Replacements in an antibody Fv against small ribosomal subunit protein uS19c

Target, small ribosomal subunit protein uS19c: MTRSLGKGPFVANHLLKEIEILNFGGSEEVVVTWSRASTIVPVMIGHTIAIHNGREHLPIYITDRMVGHKLGEFAPTRTFRGHARNDKKSRR

Starting Fv, numbered sequentially along each chain: VH: EVTLKESGPALVKPTQTLTLTCTFSGFSLSASGVIFGWIRQPPGKALEWLANILSDDSKYYNPSLKNRLTISKDTSKNQVVLTMTNMDPVDTATYYCARSEGVNLAVWGQGTMVTVSS VL: DIQMTQSPSSLSASVGDRVTITCLASEDIFLFLAWYQQKPGKAPKLLIYAADDLHSGVPSRFSGSGSGTDYTLTISSLQPEDFATYYCQQTLILLFTFGGGTKVEIK

Predicted structure:
Amino acid sequence: MTRSLGKGPFVANHLLKEIEILNFGGSEEVVVTWSRASTIVPVMIGHTIAIHNGREHLPIYITDRMVGHKLGEFAPTRTFRGHARNDKKSRR
Amino acid sequence: EVTLKESGPALVKPTQTLTLTCTFSGFSLSASGVIFGWIRQPPGKALEWLANILSDDSKYYNPSLKNRLTISKDTSKNQVVLTMTNMDPVDTATYYCARSEGVNLAVWGQGTMVTVSS
Amino acid sequence: DIQMTQSPSSLSASVGDRVTITCLASEDIFLFLAWYQQKPGKAPKLLIYAADDLHSGVPSRFSGSGSGTDYTLTISSLQPEDFATYYCQQTLILLFTFGGGTKVEIK
């Protein structure tokens, strides 16, 4: 499926192709991706996508409420400038 | 109809490796989308998730314990197996296996108490 | 990972009282929240999934609500058999995390 001719949401081609293959085959394999900038689109609903956060891939189940969000929103990165994030995740 | 039962040693010495087996029955699915999980509960304390194994054999572990845990499936025996290395008295807990409906742990075993002491 | 903070840690209430238990997630969990009831010596029992959907066989006096980071379990009219510990759990990231539990004592 191609996006509209105007500005549309970005989805990395390899990610979309993998999802379409899984949908066609009825498979539920976890999709591993580094594409944090990809927008969640309806064909992704019901899949588990493991999204890279800079260290590991975090598995997230995709629902209709997530459509329009970017994948990276569910796998926050930790950066050296992340000292402003103080203790939100310190117990890890 | 679906039942899960944990089995393994009731007593383990410090530094030993614990092996727990979850045997399930009443489950006739070649179905996809099932998560099997292990959860523990020290006496009087909260539930702590340990590991998940997904239907595609993807494995996920509690980050604080991941270097000590291994989860696997043996489909020929209807079993999910958890191995935890280097046991310590603080690991004394009831260990549960559970099976999901979607992403929610809907079916639990009765639990097995594991005591770690000399 | 997502931390789940449950409050109160314990409460006492009378039969017939309305009881409210809160669960705060460290990040938006998009309604990926389950509630469990655990009676002494028993395995946890799934009560509510998807924040507000009752699991099969759960009495209608139990309800869930919330969105974003803030979620609530309500027992509209507490019964003697509701003496238990209640746990919330996020299911968004499949590295699961539970709240610390709320012990409900009936007096």

All structures and binding outcomes here come from computed models of the complex, not from measurement.

1. VH Y60T, in CDR-H2, ranks worse than the starting design, which remains the baseline. The tyrosine lies against target Pro59, and aromatic rings pair well with proline. Threonine may be too short to keep that contact, although the variant cannot be placed reliably on the target.

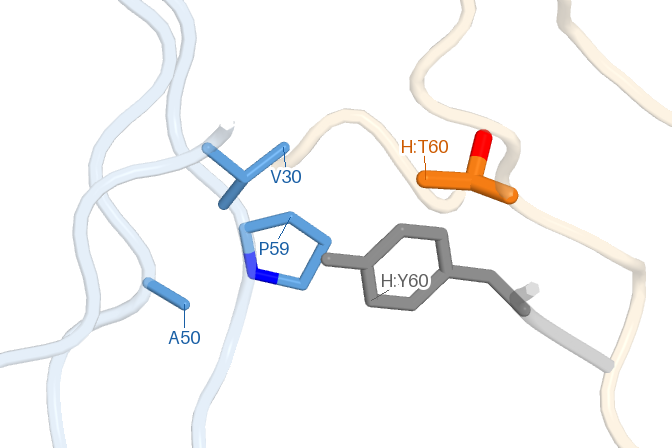
VH Y60T near target Val30, Ala50 and Pro59, with the old side chain gray, the new one orange and target residues blue. Dashes in these pictures mark polar contacts in a single prediction; only those that persist from model to model count as bonds in the text.

2. VH D56M + V103F is expected to reduce affinity. In the baseline, VH Asp56 touches target Glu29 and Val30 and hydrogen-bonds to the Val30 backbone, while VH Val103 in CDR-H3 meets target Tyr61. The variant has no dependable binding geometry, so a lost hydrogen bond and crowding by phenylalanine are only possible causes.

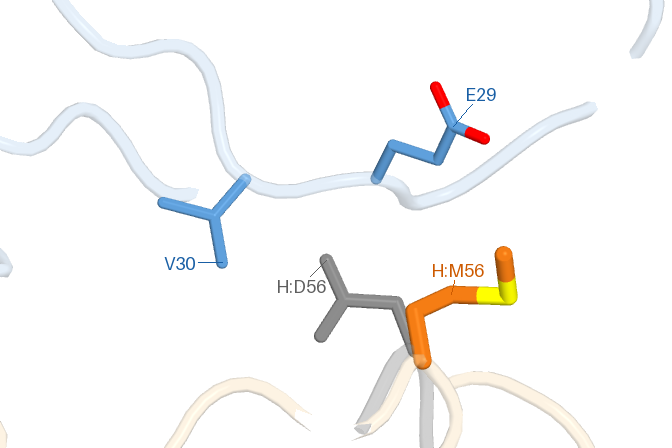
VH D56M, superimposed on the baseline pose, beside target Glu29 and Val30.

3. With VL I93M + L94F, in CDR-L3, the modelled interface deteriorates. VL Ile93 rests on target Ile60, and VL Leu94 contacts target Pro59, to which it also makes a main-chain hydrogen bond. Longer or bulkier side chains may disturb this fit along a target strand, but their positions are uncertain.

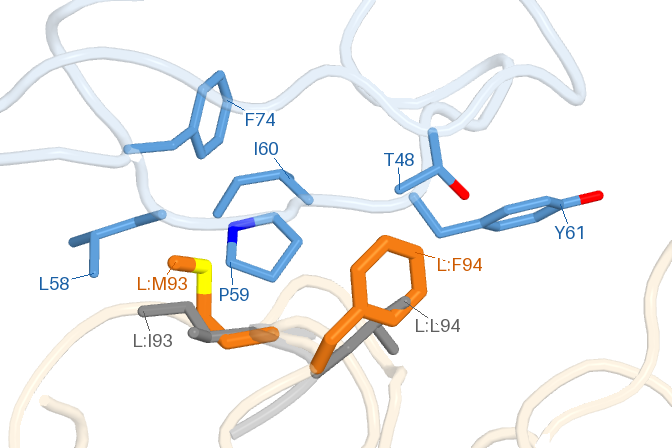
VL I93M + L94F, overlaid on the baseline pose, with target Leu58, Pro59, Ile60 and Tyr61.

4. Predicted affinity decreases with VL F30L, in CDR-L1. The original ring contacts Phe74 in a target helix. Leucine is still hydrophobic, yet no trustworthy complex results, which suggests that the size or flat face of the ring matters.

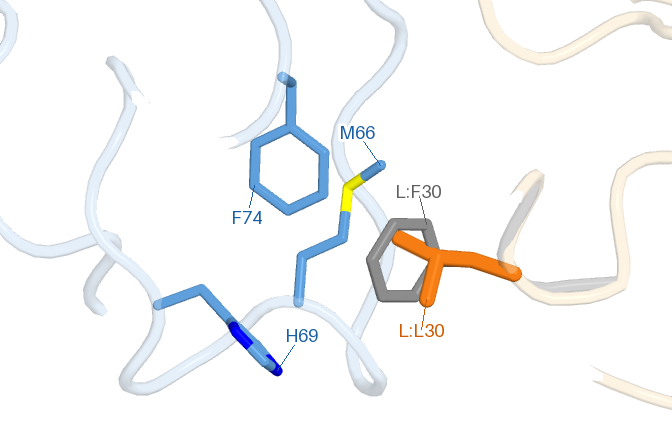
VL F30L, superimposed on the baseline pose, near target Met66, His69 and Phe74.

5. VL L92F ranks worse. This CDR-L3 leucine sits against target Ile60, a pairing of branched aliphatic groups. A rigid ring may fit that space poorly, though the model is too uncertain to show it.

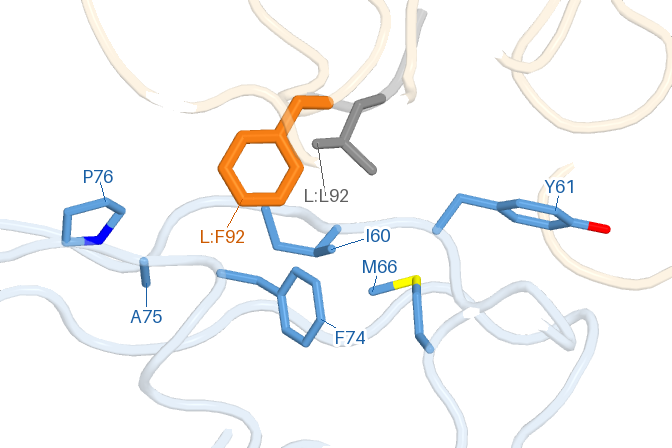
VL L92F among target Ile60, Tyr61, Met66 and Phe74.

6. With VH G33E, in CDR-H1, the modelled interface improves, and this variant becomes the baseline. The glycine's backbone hydrogen bond to target Glu28 gives way to packing between the two glutamates, and the Fv shifts on the target. Neighboring negative charges should repel, so the local contacts do not readily explain the gain.

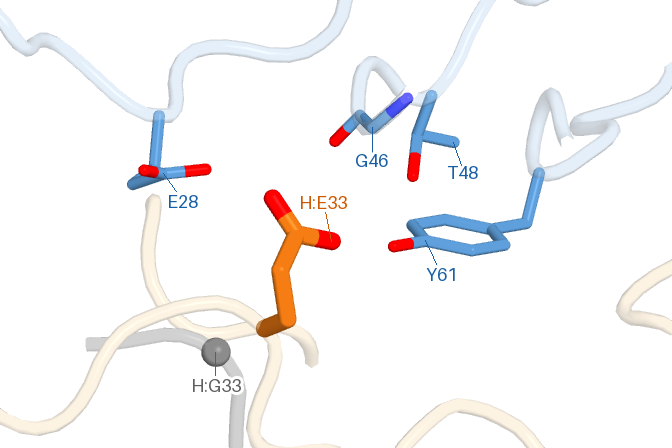
VH G33E with target Glu28, Gly46, Thr48 and Tyr61.

7. VL F32D is expected to reduce affinity and is not kept. The CDR-L1 phenylalanine covers target Thr63 and Met66, whereas aspartate forms a salt bridge with target Arg65. On this baseline, the ion pair apparently fails to repay the lost packing.

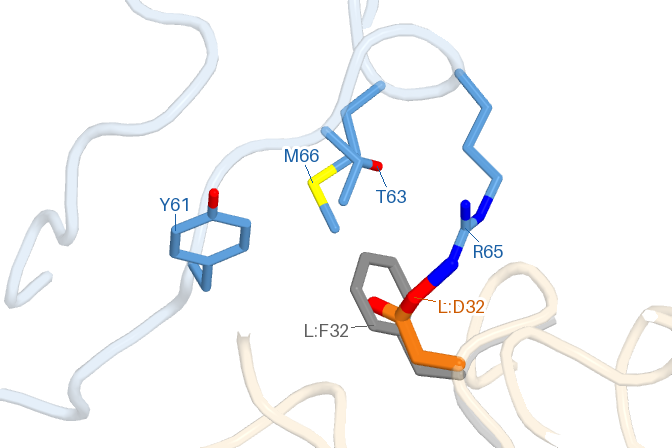
VL F32D with target Tyr61, Thr63, Arg65 and Met66.

8. Predicted affinity increases with VH E33G + D56S, and both replacements are carried forward. The restored VH Gly33 regains its backbone hydrogen bond to target Glu28. VH Ser56 also touches Glu28, giving up the aspartate's contacts with target Glu29 and Val30. The design now differs from the start only by VH D56S, so serine is favored over aspartate there, perhaps because it removes a negative charge beside an acidic target loop.

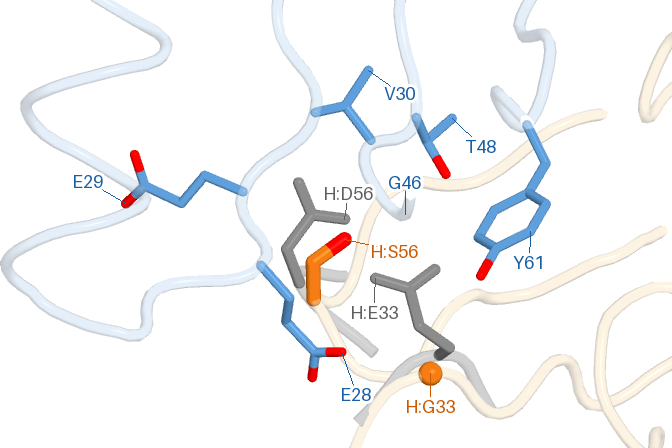
VH E33G + D56S with target Glu28, Glu29, Val30 and Thr48.

9. VH Y60I + VL L31W ranks worse. Isoleucine keeps the tyrosine's contact with target Pro59, and tryptophan lies against target Arg65 and Met66, where leucine only grazes Arg65. The contacts offer no clear cause. Loss of the VH Tyr60 ring would agree with variant 1, but the tryptophan could also be responsible.

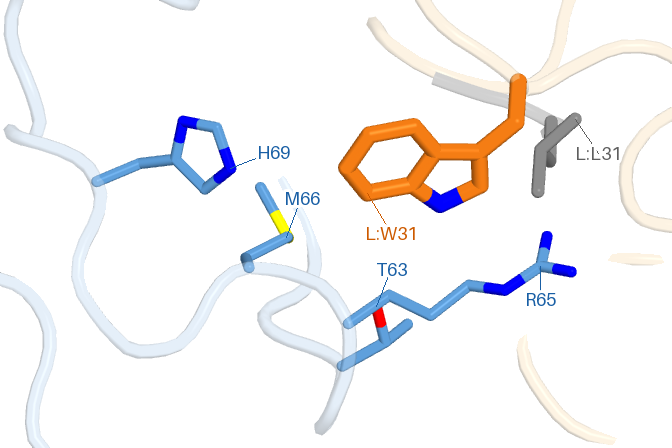
VL L31W with target Thr63, Arg65, Met66 and His69.

10. With VH S58Y + VL L94Y, the modelled interface deteriorates sharply. VH Ser58 in CDR-H2 only brushes target Val30, while VL Leu94 holds target Pro59 through packing and a main-chain bond. The variant adopts no reliable orientation. As in variant 3, an aromatic ring at VL 94 may disrupt that pairing, but neither variant tests it alone.

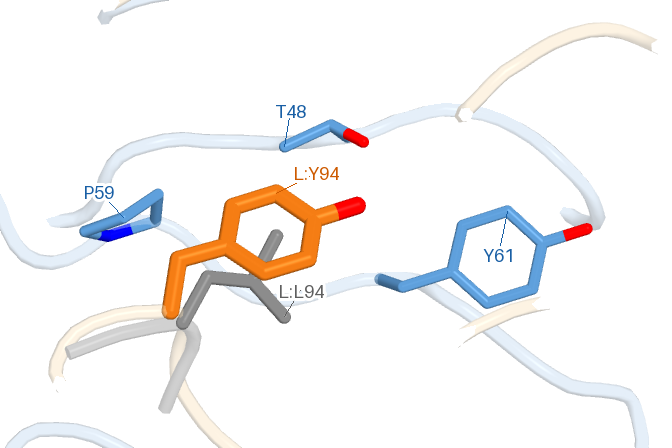
VL L94Y, overlaid on the baseline pose, near target Thr48, Pro59 and Tyr61.

11. VH S56N + VL L95D is expected to reduce affinity greatly. In the baseline, VH Ser56 meets target Glu28 and VL Leu95 in CDR-L3 meets target Pro59. Burying a carboxylate against proline would cost hydration with no charge partner in return. This is a plausible cause, but the new contacts are unresolved and the asparagine may contribute.

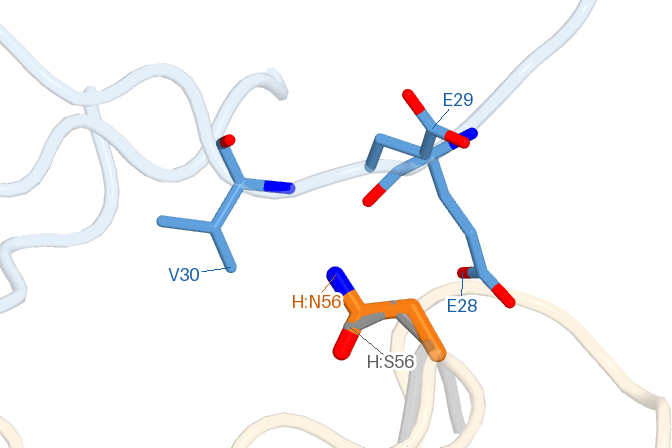
VH S56N, superimposed on the baseline pose, beside target Glu28, Glu29 and Val30.

12. VL F32D, now made alongside VH Gly33 and Ser56, ranks better and joins the baseline. It again trades packing on target Thr63 and Met66 for a salt bridge with target Arg65, but this time the VL Phe30 backbone also gains a hydrogen bond to that arginine. Only VH 33 and 56 distinguish this design from variant 7, so they may influence how CDR-L1 sits against the target helix.

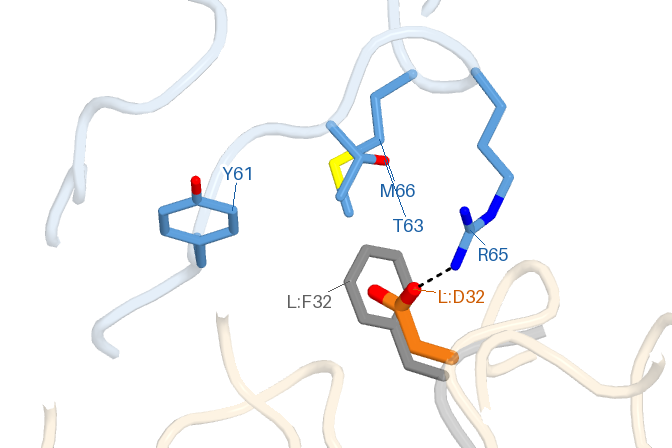
VL F32D beside target Tyr61, Thr63, Arg65 and Met66.

13. Predicted affinity decreases steeply with VL D28I + I93Y. Neither residue at VL 28, in CDR-L1, makes a lasting target contact. VL Tyr93 keeps the isoleucine's contacts with target Leu58 and Ile60 and adds a hydrogen bond to the target Phe74 backbone, but the bond from VL Phe30 to target Arg65 disappears. Either replacement might unsettle CDR-L1.

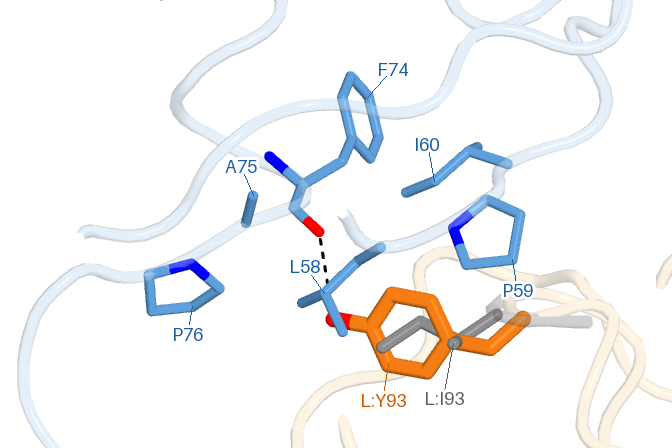
VL I93Y with target Leu58, Ile60, Phe74 and Pro76.

14. VH S32K + VL E27R is expected to enhance affinity, and the pair is retained. In CDR-H1, lysine exchanges the serine's hydrogen bond to target Glu28 for one to the target Gly26 backbone, while still lying against Glu28. In CDR-L1, where glutamate scarcely reaches target Pro76, arginine rests on it and hydrogen-bonds to the target Phe74 backbone. VL Ile93 loses its contact with target Leu58. Long, positive donors plausibly suit backbone carbonyls, but the gain cannot be assigned to either replacement alone.

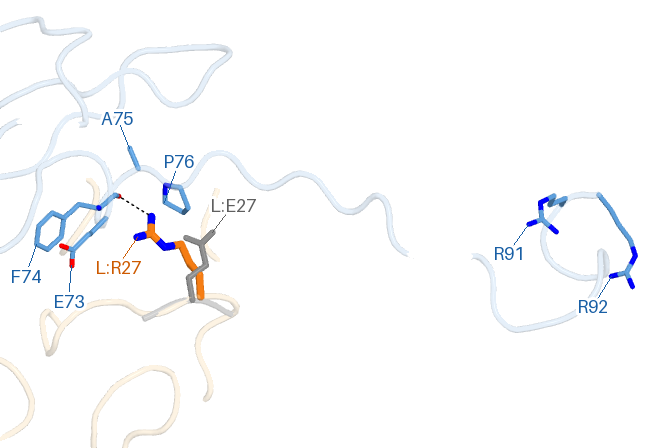
VL E27R with target Glu73, Phe74, Ala75 and Pro76.

15. VL D32E ranks about the same, so aspartate stays. Glutamate gives up the salt bridge with target Arg65, instead hydrogen-bonding to target Thr63 and touching Met66. Arg65 loses its bond to VL Phe30 but gains one to the VL Ala50 backbone and a salt bridge with VL Asp52, while VL Phe30 reaches target His69. These exchanges appear to balance.

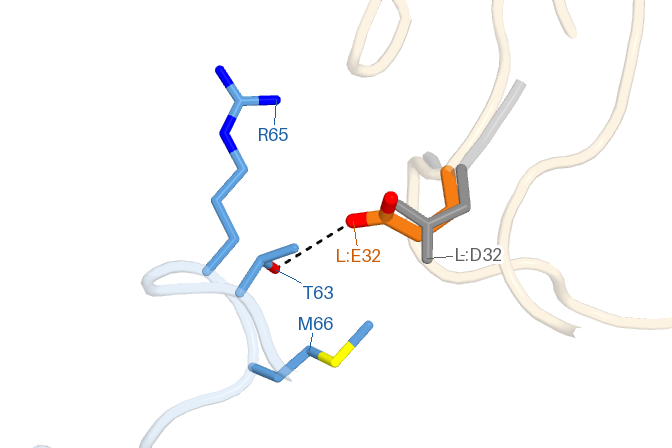
VL D32E with target Thr63, Arg65 and Met66.

16. VH K32N leaves predicted affinity essentially unchanged, and the baseline keeps lysine. Asparagine still contacts target Glu28 but lacks the hydrogen bond to target Gly26. Neither that bond nor the positive charge seems essential, which hints, without proof, that VL Arg27 matters more in variant 14.

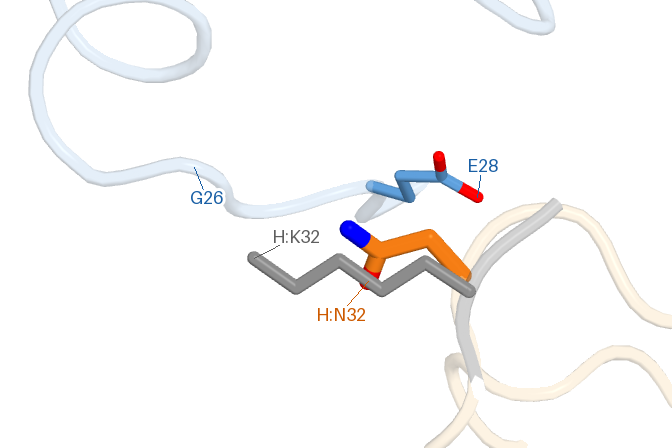
VH K32N with target Gly26 and Glu28.

17. VH G33Y + VL I93W ranks far worse. Tyrosine replaces the glycine's backbone bond to target Glu28 with a hydrogen bond to target Thr48 and packing on Thr48 and Tyr61. Tryptophan leaves target Ile60 for Leu58 and bonds to the target Phe74 backbone. The Fv shifts, VH Lys32 loses contact with Glu28, and VL Arg27 loses its bond to Phe74. The large rings seem to make their contacts at the expense of more useful ones.

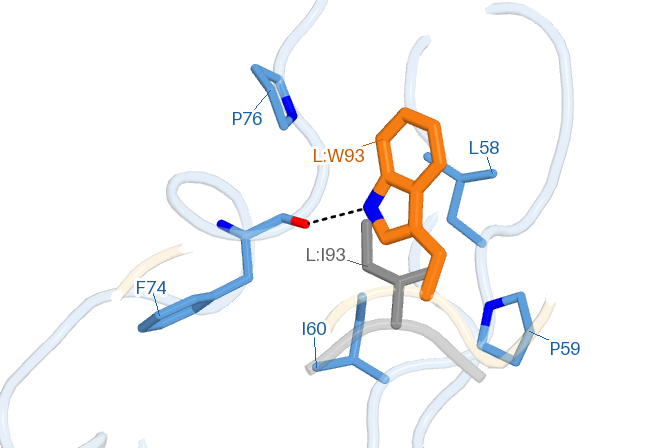
VL I93W with target Leu58, Ile60, Phe74 and Pro76.

The best design is variant 14, which carries VH S32K + D56S and VL E27R + F32D. It ranks far better than the start, and its interface is predicted with confidence.

Final Fv: VH: EVTLKESGPALVKPTQTLTLTCTFSGFSLSAKGVIFGWIRQPPGKALEWLANILSSDSKYYNPSLKNRLTISKDTSKNQVVLTMTNMDPVDTATYYCARSEGVNLAVWGQGTMVTVSS VL: DIQMTQSPSSLSASVGDRVTITCLASRDIFLDLAWYQQKPGKAPKLLIYAADDLHSGVPSRFSGSGSGTDYTLTISSLQPEDFATYYCQQTLILLFTFGGGTKVEIK

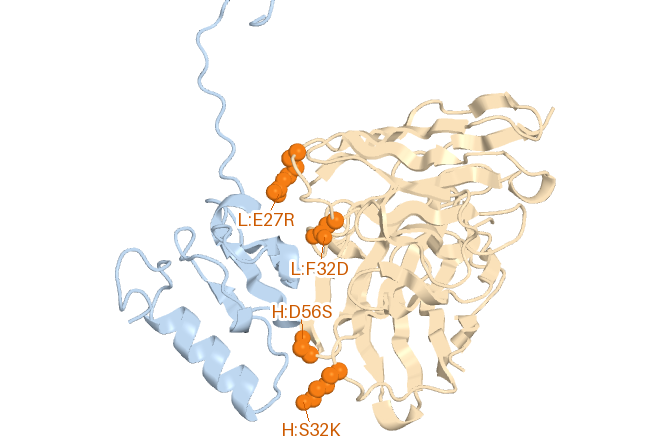
The final complex, with the target pale blue, the Fv pale orange and side chains that differ from the start as orange spheres.

The predictions favor a hydrophobic center on the target strand from Pro59 to Tyr61. Aliphatic VL Leu92 and Ile93 cover Ile60, VL Leu94 and Leu95 join the aromatic VH Tyr60 around Pro59, and VH Val103 meets Tyr61. The VL Leu94 backbone secures the strand with a hydrogen bond. Nearby, the models prefer phenylalanine to leucine at VL 30, against target Phe74.

Around this center they favor polar partners. Target Arg65 takes backbone bonds from VL Phe30 and Leu31 and a salt bridge from VL Asp32, with glutamate ranking similarly through other contacts. The aspartate helps with glycine at VH 33 and serine at VH 56, but not with acids at both. Those small residues join VH Ser55 around target Glu28. Arginine at VL 27 reaches target Phe74 and Pro76, and is favored together with lysine or asparagine at VH 32.

The predictions argue against aspartate at VH 56, smaller side chains at VH 60, and aromatic bulk or a carboxylate in the CDR-L3 contact positions, although much of the CDR-L3 evidence comes from paired replacements.